Engineer: The site on this cupin type-2 domain-containing protein from Actinomycetes is mostly strands, mixing greasy side chains with polar groups. How does a minibinder cover the former without stranding the latter away from water?

The target sequence is MSASTAPVSAVDLAAGEIDEGVAVDVPDAGEGVGVTFREITLAPGASTGVHCHHGQLIAVVQAGALTHYADTHPGGVRVYAAGEAIIEGAYYPHEGVNEGEEPVVLWVTYIIPEGEPLAETDLARCDP

The 75-residue starting binder is ESFSFKVNVEGLTEKQKAALVGQLVAYAAKIEPKRLVPRDDKTADIEDVDGNRYRVTYEVDEENFIIKAELERTN

Here is the predicted structure of the unmutated complex.
């Protein structure tokens, strides 16, 4: 929601769609689902703010450690270190904070219905 | 198991490509990853929350923005 200390930056690195597959058990690629790949950097103290998504994200921590606040975690919080994967399911409010002293770098793949924003900050839309 | 994606990966490093492909394969295969290790040799290794391990290998057709990937259980 608010970056009150240090900036969060995001660079869109790739975009696409899930095409129809030739898998033996999954022949159809979903139309209407967009794919976006981003590198997100959080400076020490930075926060993504509380938000949700209209689809699924898979992120991998490439540097630093991300403190991830969400009610889906035991105790409401989990720290993800380099190499660990983060899954953010549709419509669960969460917040990522860099509570360490080094930059956090994430590589994030967004799998979101076409026409929806990558991140939803209107939390009333996180309870469909 | 095989997967196909249409994604323009021009300008990505080899590890960034591997991360993207690994994440897409995990999604398509309904794997809940705990760790995902992108490599610079067109592979990515995945460990899921249940301890199953997988290797993703892929090829990129950058002119047509097509990625063909294979997923193999390794344990």
């Amino acid at each position: 929601m608010s970056a009150s200390t240090a900036p969060v930056s995001a660079v869109d690195l790739a975009a696409g769609e899930i095409d129809e597959g030739v898998a033996v058990d999954v022949p159809d690629a979903g139309e209407g689902v967009g794919v976006t790949f981003r590198e997100i950097t959080l400076a020490p103290g930075a926060s993504t703010g509380v938000h949700c998504h209209h689809g699924q994200l898979i992120a991998v921590v490439q540097a630093g450690a991300l403190t991830h606040y969400a009610d889906t975690h035991p105790g409401g919080v989990r720290v993800y270190a380099a190499g660990e994967a983060i899954i953010e399911g549709a419509y669960y409010p969460h917040e990522g904070v860099n509570e360490g002293e080094e930059p956090v770098v994430l590589w994030v793949t967004y799998i979101i219905p076409e026409g929806e924003p990558l991140a939803e900050t209107d939390l009333a839309r996180c309870d469909p | 198991e095989s997967f196909s994606f249409k994604v323009n990966v021009e300008g990505l490093t080899e590890k960034q490509k591997a991360a993207l492909v690994g994440q897409l394969v995990a999604y398509a295969a309904k794997i809940e990853p705990k760790r995902l290790v992108p490599r610079d040799d067109k592979t990515a290794d995945i460990e899921d929350v249940d301890g199953n391990r997988y290797r993703v290998t892929y090829e990129v057709d950058e002119e047509n923005f097509i990625i063909k990937a294979e997923l193999e259980r390794t344990n």

Analyst: In the model, its first helix lies against the target's side chains while two strands pair with the target's backbone. All structures and outcomes here are computed, and experiments might show otherwise. Each trial mutates the best binder so far, the reference.

Engineer: Binder Leu12 rests against target Leu13, Ala14 and Phe37. Binder Gln23 hydrogen-bonds to target Thr109 and the backbone of Ile58 and Trp107. Is L12Q+Q23I likely to reinforce the interaction?

Analyst: No, it is likely undermined severely, and no reliable pose emerges. Losing either a greasy contact or those hydrogen bonds could be responsible.

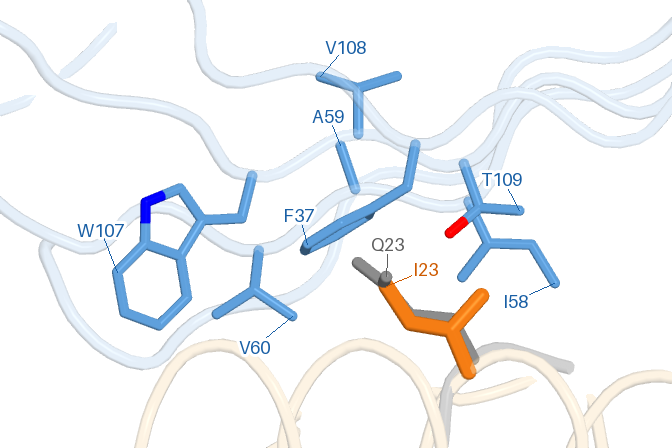
Q23I, with the old side chain gray, the new orange, and target residues including Ile58, Trp107 and Thr109 blue. Here and below, any dashes link polar atoms that lie close in one sampled model; the text follows the consensus of the predictions, so the two can differ.

Engineer: Binder Ala28 and Arg53 have no steady target contact. Might A28L+R53K bind more poorly?

Analyst: No, it should bind far better, and it becomes the reference. Binder Leu28 reaches target Ile18 and Val22, while binder Lys53 stays out of contact. Added hydrophobic cover may help, but this pair doesn't isolate it.

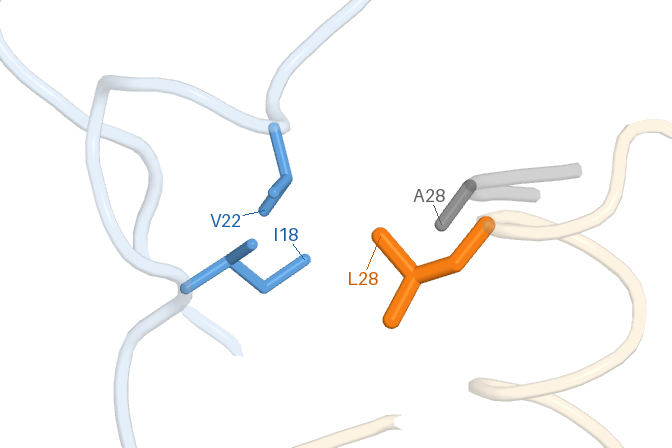
A28L beside target Ile18 and Val22.

Engineer: Beyond Gln23's network, binder Tyr27 touches target Ile18, Val24, Gln56 and Ile111, binder Pro33 meets target Ala85 and Ile87, and binder Arg35 meets target Gly83. Does Q23T+Y27A+P33Y+R35E bring stronger predicted binding?

Analyst: No, modelled binding weakens greatly, with no trustworthy placement. Shortening two helix side chains plausibly leaves gaps, though any of the four mutations could contribute.

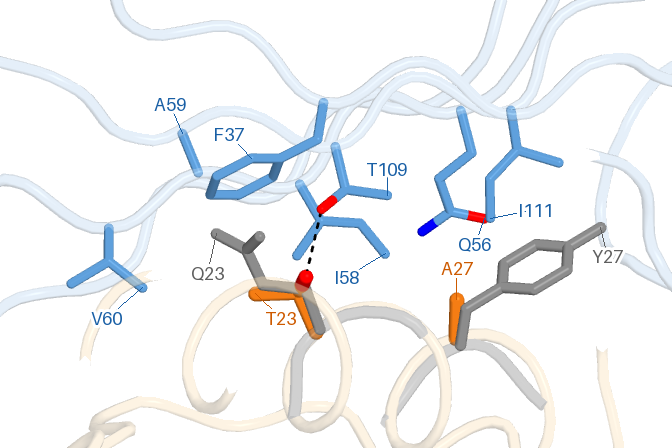
Q23T+Y27A near target Gln56, Ile58, Thr109 and Ile111.

Engineer: Is L12W+Q23F likely to reinforce things, putting aromatics where the binder's leucine meets target Phe37 and its glutamine bonds to target Thr109?

Analyst: No, binding is likely much undermined, and the pose is uncertain. The rings may be too bulky, and phenylalanine cannot replace an amide's hydrogen bonds.

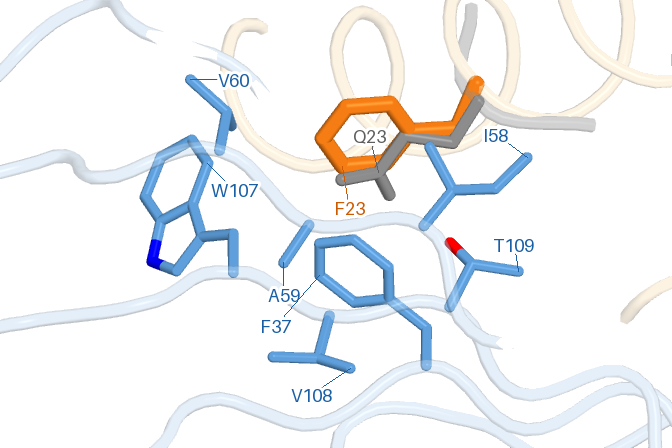
Q23F among target Ile58, Val60, Trp107 and Thr109.

Engineer: Binder Leu20 lies against target Phe37, and binder Arg35 against target Gly83. Might L20T+R35G bind more poorly?

Analyst: Yes, poorer binding is expected. Binder Thr20 keeps target Phe37 and hydrogen-bonds to target Thr109, and binder Tyr27 gains a bond to target Asp25's backbone, but binder Gly35 only grazes the target. The new bonds apparently don't repay reduced hydrophobic bulk or a more flexible strand.

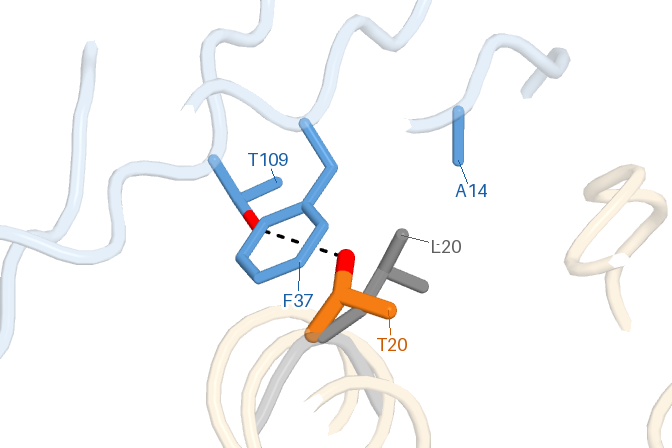
L20T with target Ala14, Phe37 and Thr109.

Engineer: Q23H+L28A alters the binder's hydrogen-bonding glutamine and its leucine on target Ile18 and Val22. Does predicted binding strengthen?

Analyst: No, it weakens in the model. Binder His23 keeps bonds to target Ile58 and Thr109 but lacks the one to Trp107. Binder Ala28 has no steady contact, and binder Leu24 loses target Thr109. Histidine may be an incomplete substitute, though the two mutations' effects can't be separated.

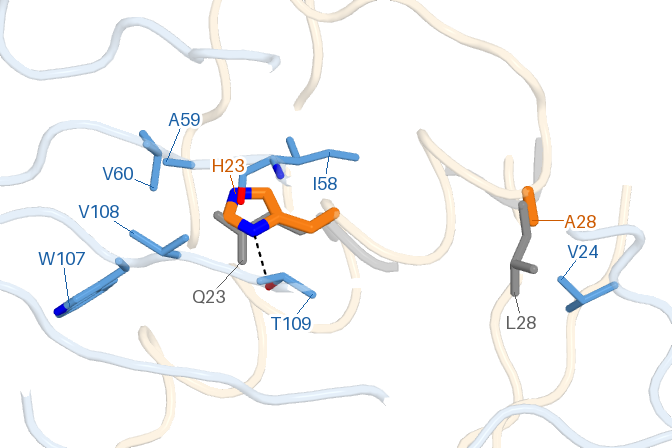
Q23H+L28A with target Val24, Ile58, Trp107 and Thr109.

Engineer: Binder Phe5 makes no lasting contact, while binder Leu36 touches target Val60 and pairs with target Gly83's backbone. Is F5M+L36Y likely to reinforce the interaction?

Analyst: No, it is likely undermined badly. Binder Tyr36 keeps both contacts and adds target Ile58 and Ala85, yet binder Leu28 loses target Val22 and binder Pro38 loses target Trp107. The ring may shift the binder, or methionine may disturb its fold.

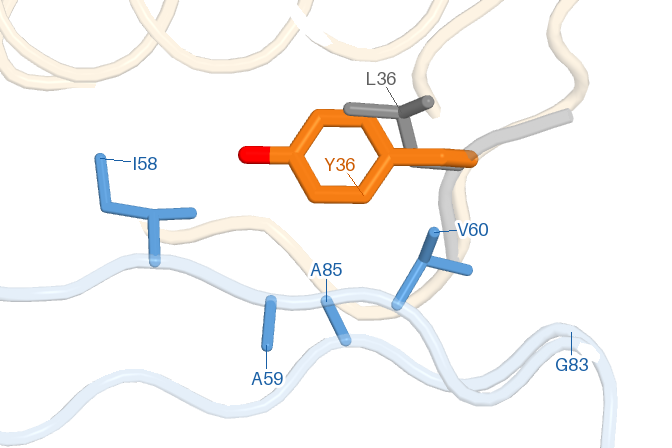
L36Y near target Ile58, Val60, Gly83 and Ala85.

Engineer: Binder Lys15 leans on target Trp107, and binder Lys30 sits in a loop without steady contact. Might K15E+K30G bind more poorly?

Analyst: No, it should bind better, so both mutations carry forward. Binder Glu15 still meets that tryptophan and binder Gly30 gains no partner, so contacts don't explain it. Altered charge or loop freedom might.

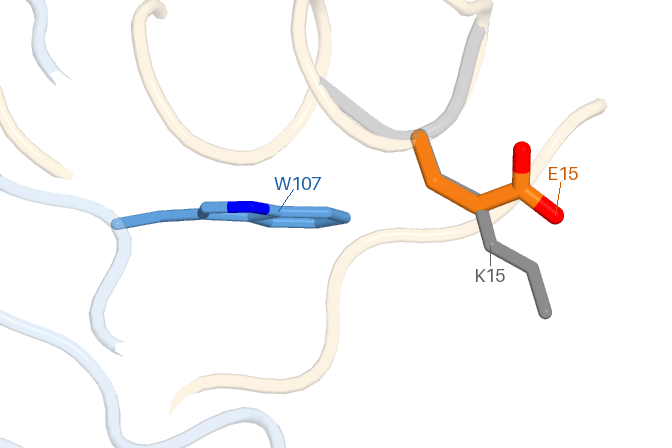
K15E beside target Trp107.

Engineer: Binder Ala19 nestles against target Phe37 and Trp107. Binder Gln23, Tyr27 and Leu36 engage target residues including Thr109, Ile111 and Gly83, respectively. Does A19Q+Q23F+Y27D+L36A bring stronger predicted binding than the reference?

Analyst: No, computed binding falls sharply, leaving no dependable pose. Crowding, lost hydrogen bonds and a charge on greasy surface are all candidate causes.

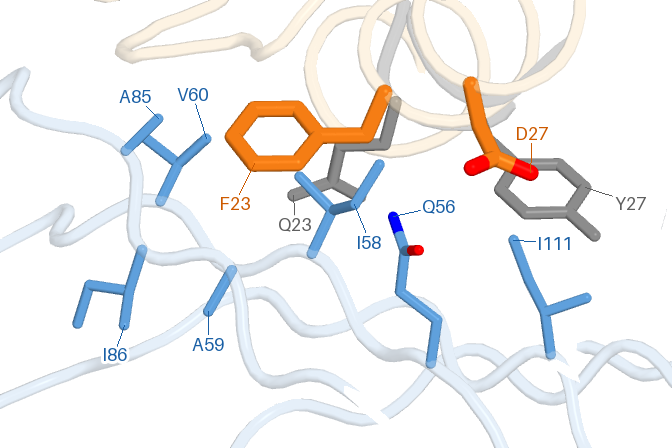
Q23F+Y27D overlaid on the reference pose, near target Gln56, Ile58, Val60 and Ile111.

Engineer: Neither binder Glu1 nor Arg39 steadily touches the target. Is E1Q+R39H likely to reinforce the interaction?

Analyst: No, it is likely left about as is, and the reference stays. Neither replacement makes steady contact, which probably explains the indifference.

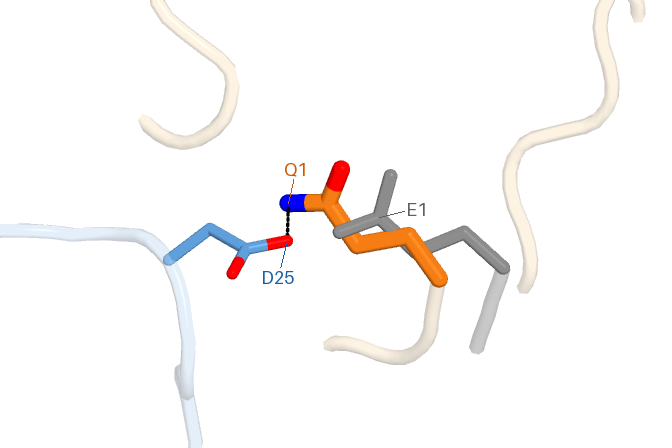
E1Q with target Asp25.

Engineer: Binder Val7 touches target Gly16, and binder Leu24 covers target Val35, Thr109 and Ile111. Binder Tyr27 shares that isoleucine, and binder Pro33 meets target Ala85 and Ile87. Might V7T+L24K+Y27I+P33I bind more poorly?

Analyst: Yes, far poorer binding is expected, with no convincing arrangement of the complex. Burying lysine on a hydrophobic patch is a plausible cost, but it isn't tested alone.

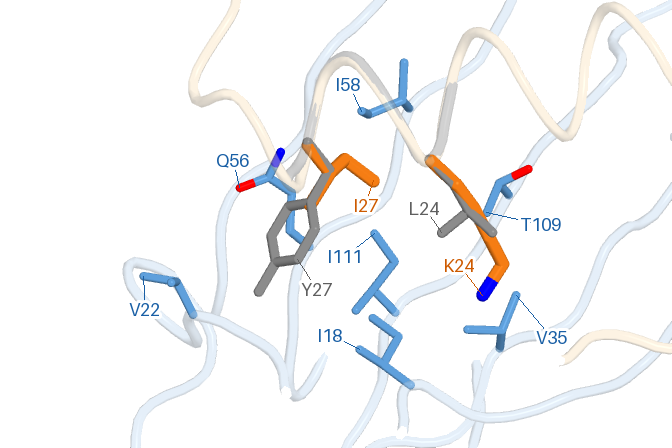
L24K+Y27I overlaid on the reference pose, near target Ile18, Val35, Thr109 and Ile111.

Engineer: Binder Asn8 pairs with target Ala15's backbone, binder Leu12 and Leu20 both touch target Phe37, and binder Arg35 meets target Gly83. Does N8M+L12W+L20I+R35S strengthen predicted binding?

Analyst: No, it is predicted to be much weaker, and the binder can't be placed reliably. Reshaping both leucines may spoil the fit around that phenylalanine.

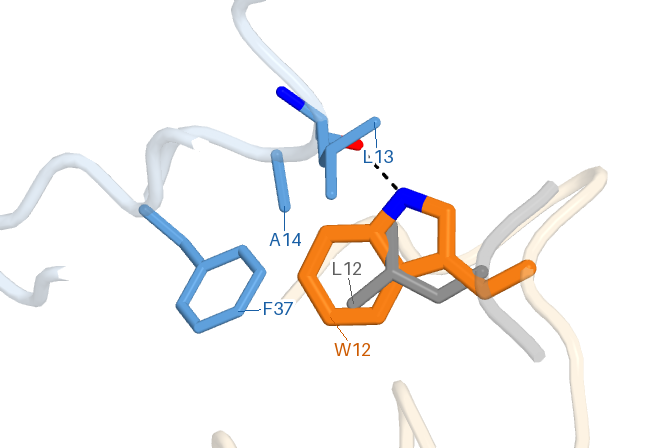
L12W beside target Leu13, Ala14 and Phe37.

Engineer: In the current reference, binder Leu28 only brushes target Ile18, and binder Glu1 has no steady partner. Is E1Q+L28A likely to reinforce the interaction?

Analyst: No, it is likely about unchanged, so the reference stands. Binder Ala28 touches target Val22, while binder Leu24 loses target Ile111. Leucine at 28 seems dispensable in this background, which cautions against crediting it alone for the earlier gain.

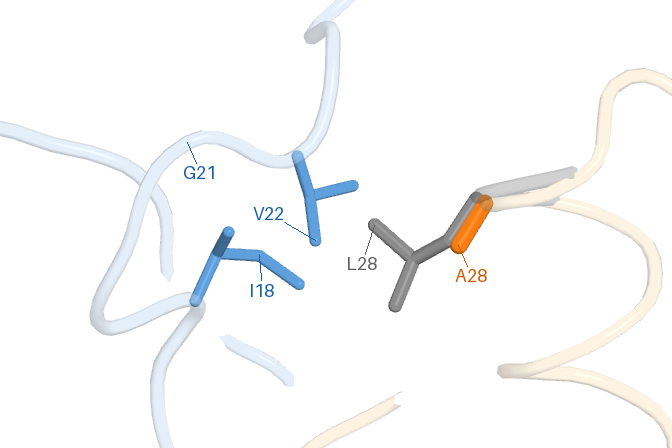
L28A near target Ile18, Gly21 and Val22.

Engineer: Binder Asn8 has its backbone bond to target Ala15, whereas binder Val9, Gly22 and Val37 lack steady contacts. Might N8D+V9A+G22A+V37T bind more poorly?

Analyst: No, it should bind better, and it becomes the reference. Binder Asp8 keeps the bond, binder Ala9 skims target Ala14, and binder Leu36 gains target Ala85. Binder Ala22 and Thr37 remain without partners. Alanine favors helices and threonine suits strands, so the benefit may lie within the binder, but the contacts don't settle it.

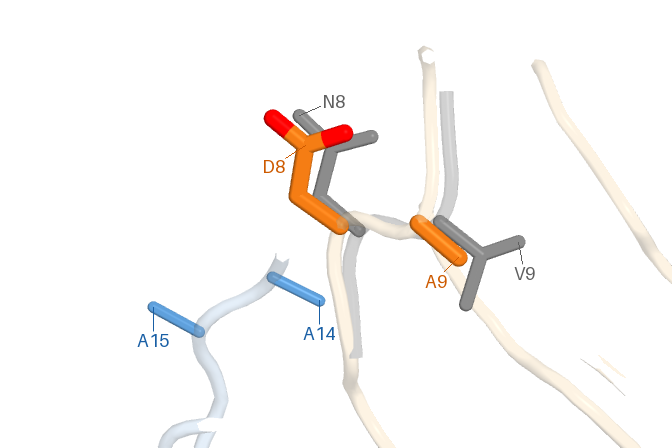
N8D+V9A beside target Ala14 and Ala15.

Engineer: Binder Lys6 pairs with target Glu17's backbone, and binder Leu20 touches target Phe37 and Thr109. Binder Tyr27 spans target Ile18, Val26, Gln56 and Ile111, and binder Arg35 now bonds to target Ala82's backbone. Does K6R+L20V+Y27L+R35K bring stronger predicted binding?

Analyst: No, modelled binding drops steeply. Binder Arg6 keeps the pairing, but binder Val20 retains only target Phe37, binder Leu27 reaches only target Ile58 and Ile111, and binder Lys35 loses the hydrogen bond. Binder Val7 and Leu24 also lose target Gly16 and Ile111, respectively. Several modest losses may add up.

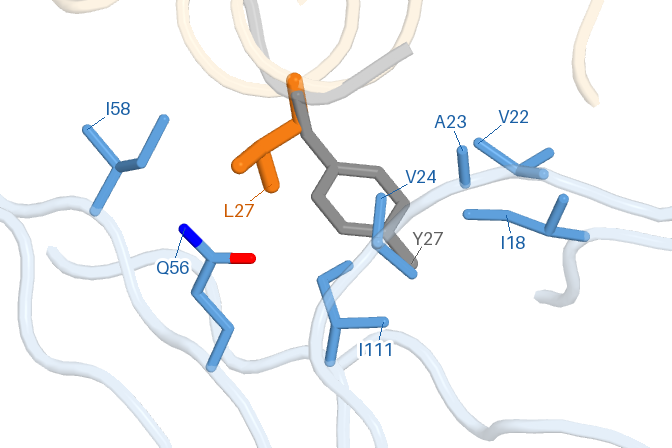
Y27L among target Ile18, Gln56, Ile58 and Ile111.

Engineer: Binder Tyr27 covers that same patch, and binder Leu36 sits on target Val60 and Ala85. Is Y27D+L36E likely to reinforce the interaction?

Analyst: No, it is likely undermined heavily. Binder Asp27 bonds to target Gln56 and touches Ile58 and Ile111, and binder Glu36 keeps leucine's contacts, but binder Gln23 loses its bond to target Ile58. Stripping water from carboxylates against greasy residues probably costs more than the new bond returns.

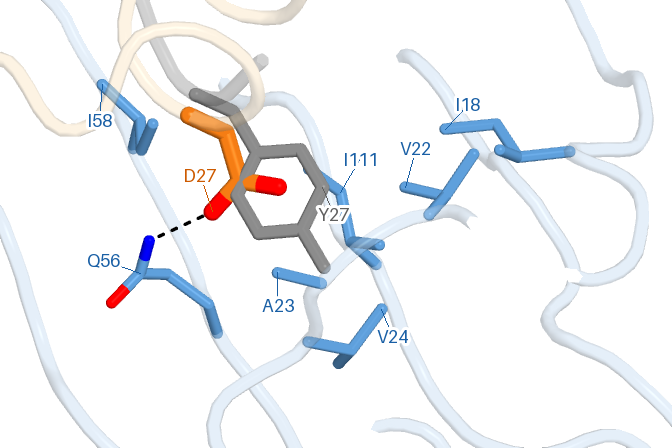
Y27D among target Ile18, Gln56, Ile58 and Ile111.

Engineer: Which design comes out best overall?

Analyst: The one carrying N8D+V9A+K15E+G22A+A28L+K30G+V37T+R53K. It is predicted to bind far better than the start, with a confidently modelled interface.

Its sequence is ESFSFKVDAEGLTEEQKAALVAQLVAYLAGIEPKRLTPRDDKTADIEDVDGNKYRVTYEVDEENFIIKAELERTN

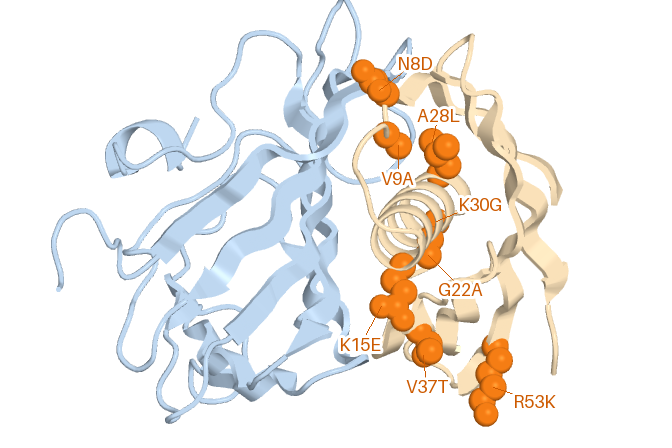
The whole final complex, with the target pale blue, the binder pale orange, and side chains differing from the start as orange spheres.

Engineer: What does this target want from a binder?

Analyst: The predictions favor a largely hydrophobic helix face around one polar residue, binder Gln23, whose amide bonds to target Thr109 and the backbone of Ile58 and Trp107. Binder Leu12, Ala19 and Leu20 cover target Phe37, binder Leu24 covers target Val35, Thr109 and Ile111, and binder Tyr27 spreads its broad ring from target Ile18 to Gln56. Binder Gln16, never varied, bonds to target Glu39.

On either side, they favor backbone pairing, from binder positions 6 and 8 to target Glu17 and Ala15, and from 34 and 36 to target Ala85 and Gly83. Arginine is favored at binder 35, and a medium-sized hydrophobic side chain at 36.

They disfavor replacing binder Gln23, placing charges at 24, 27 or 36, shrinking 20 or 27, and adding large rings at 12 or 36, though each warning rests on combined mutations. Every predicted gain leaves the central side chains intact and comes from changes around them.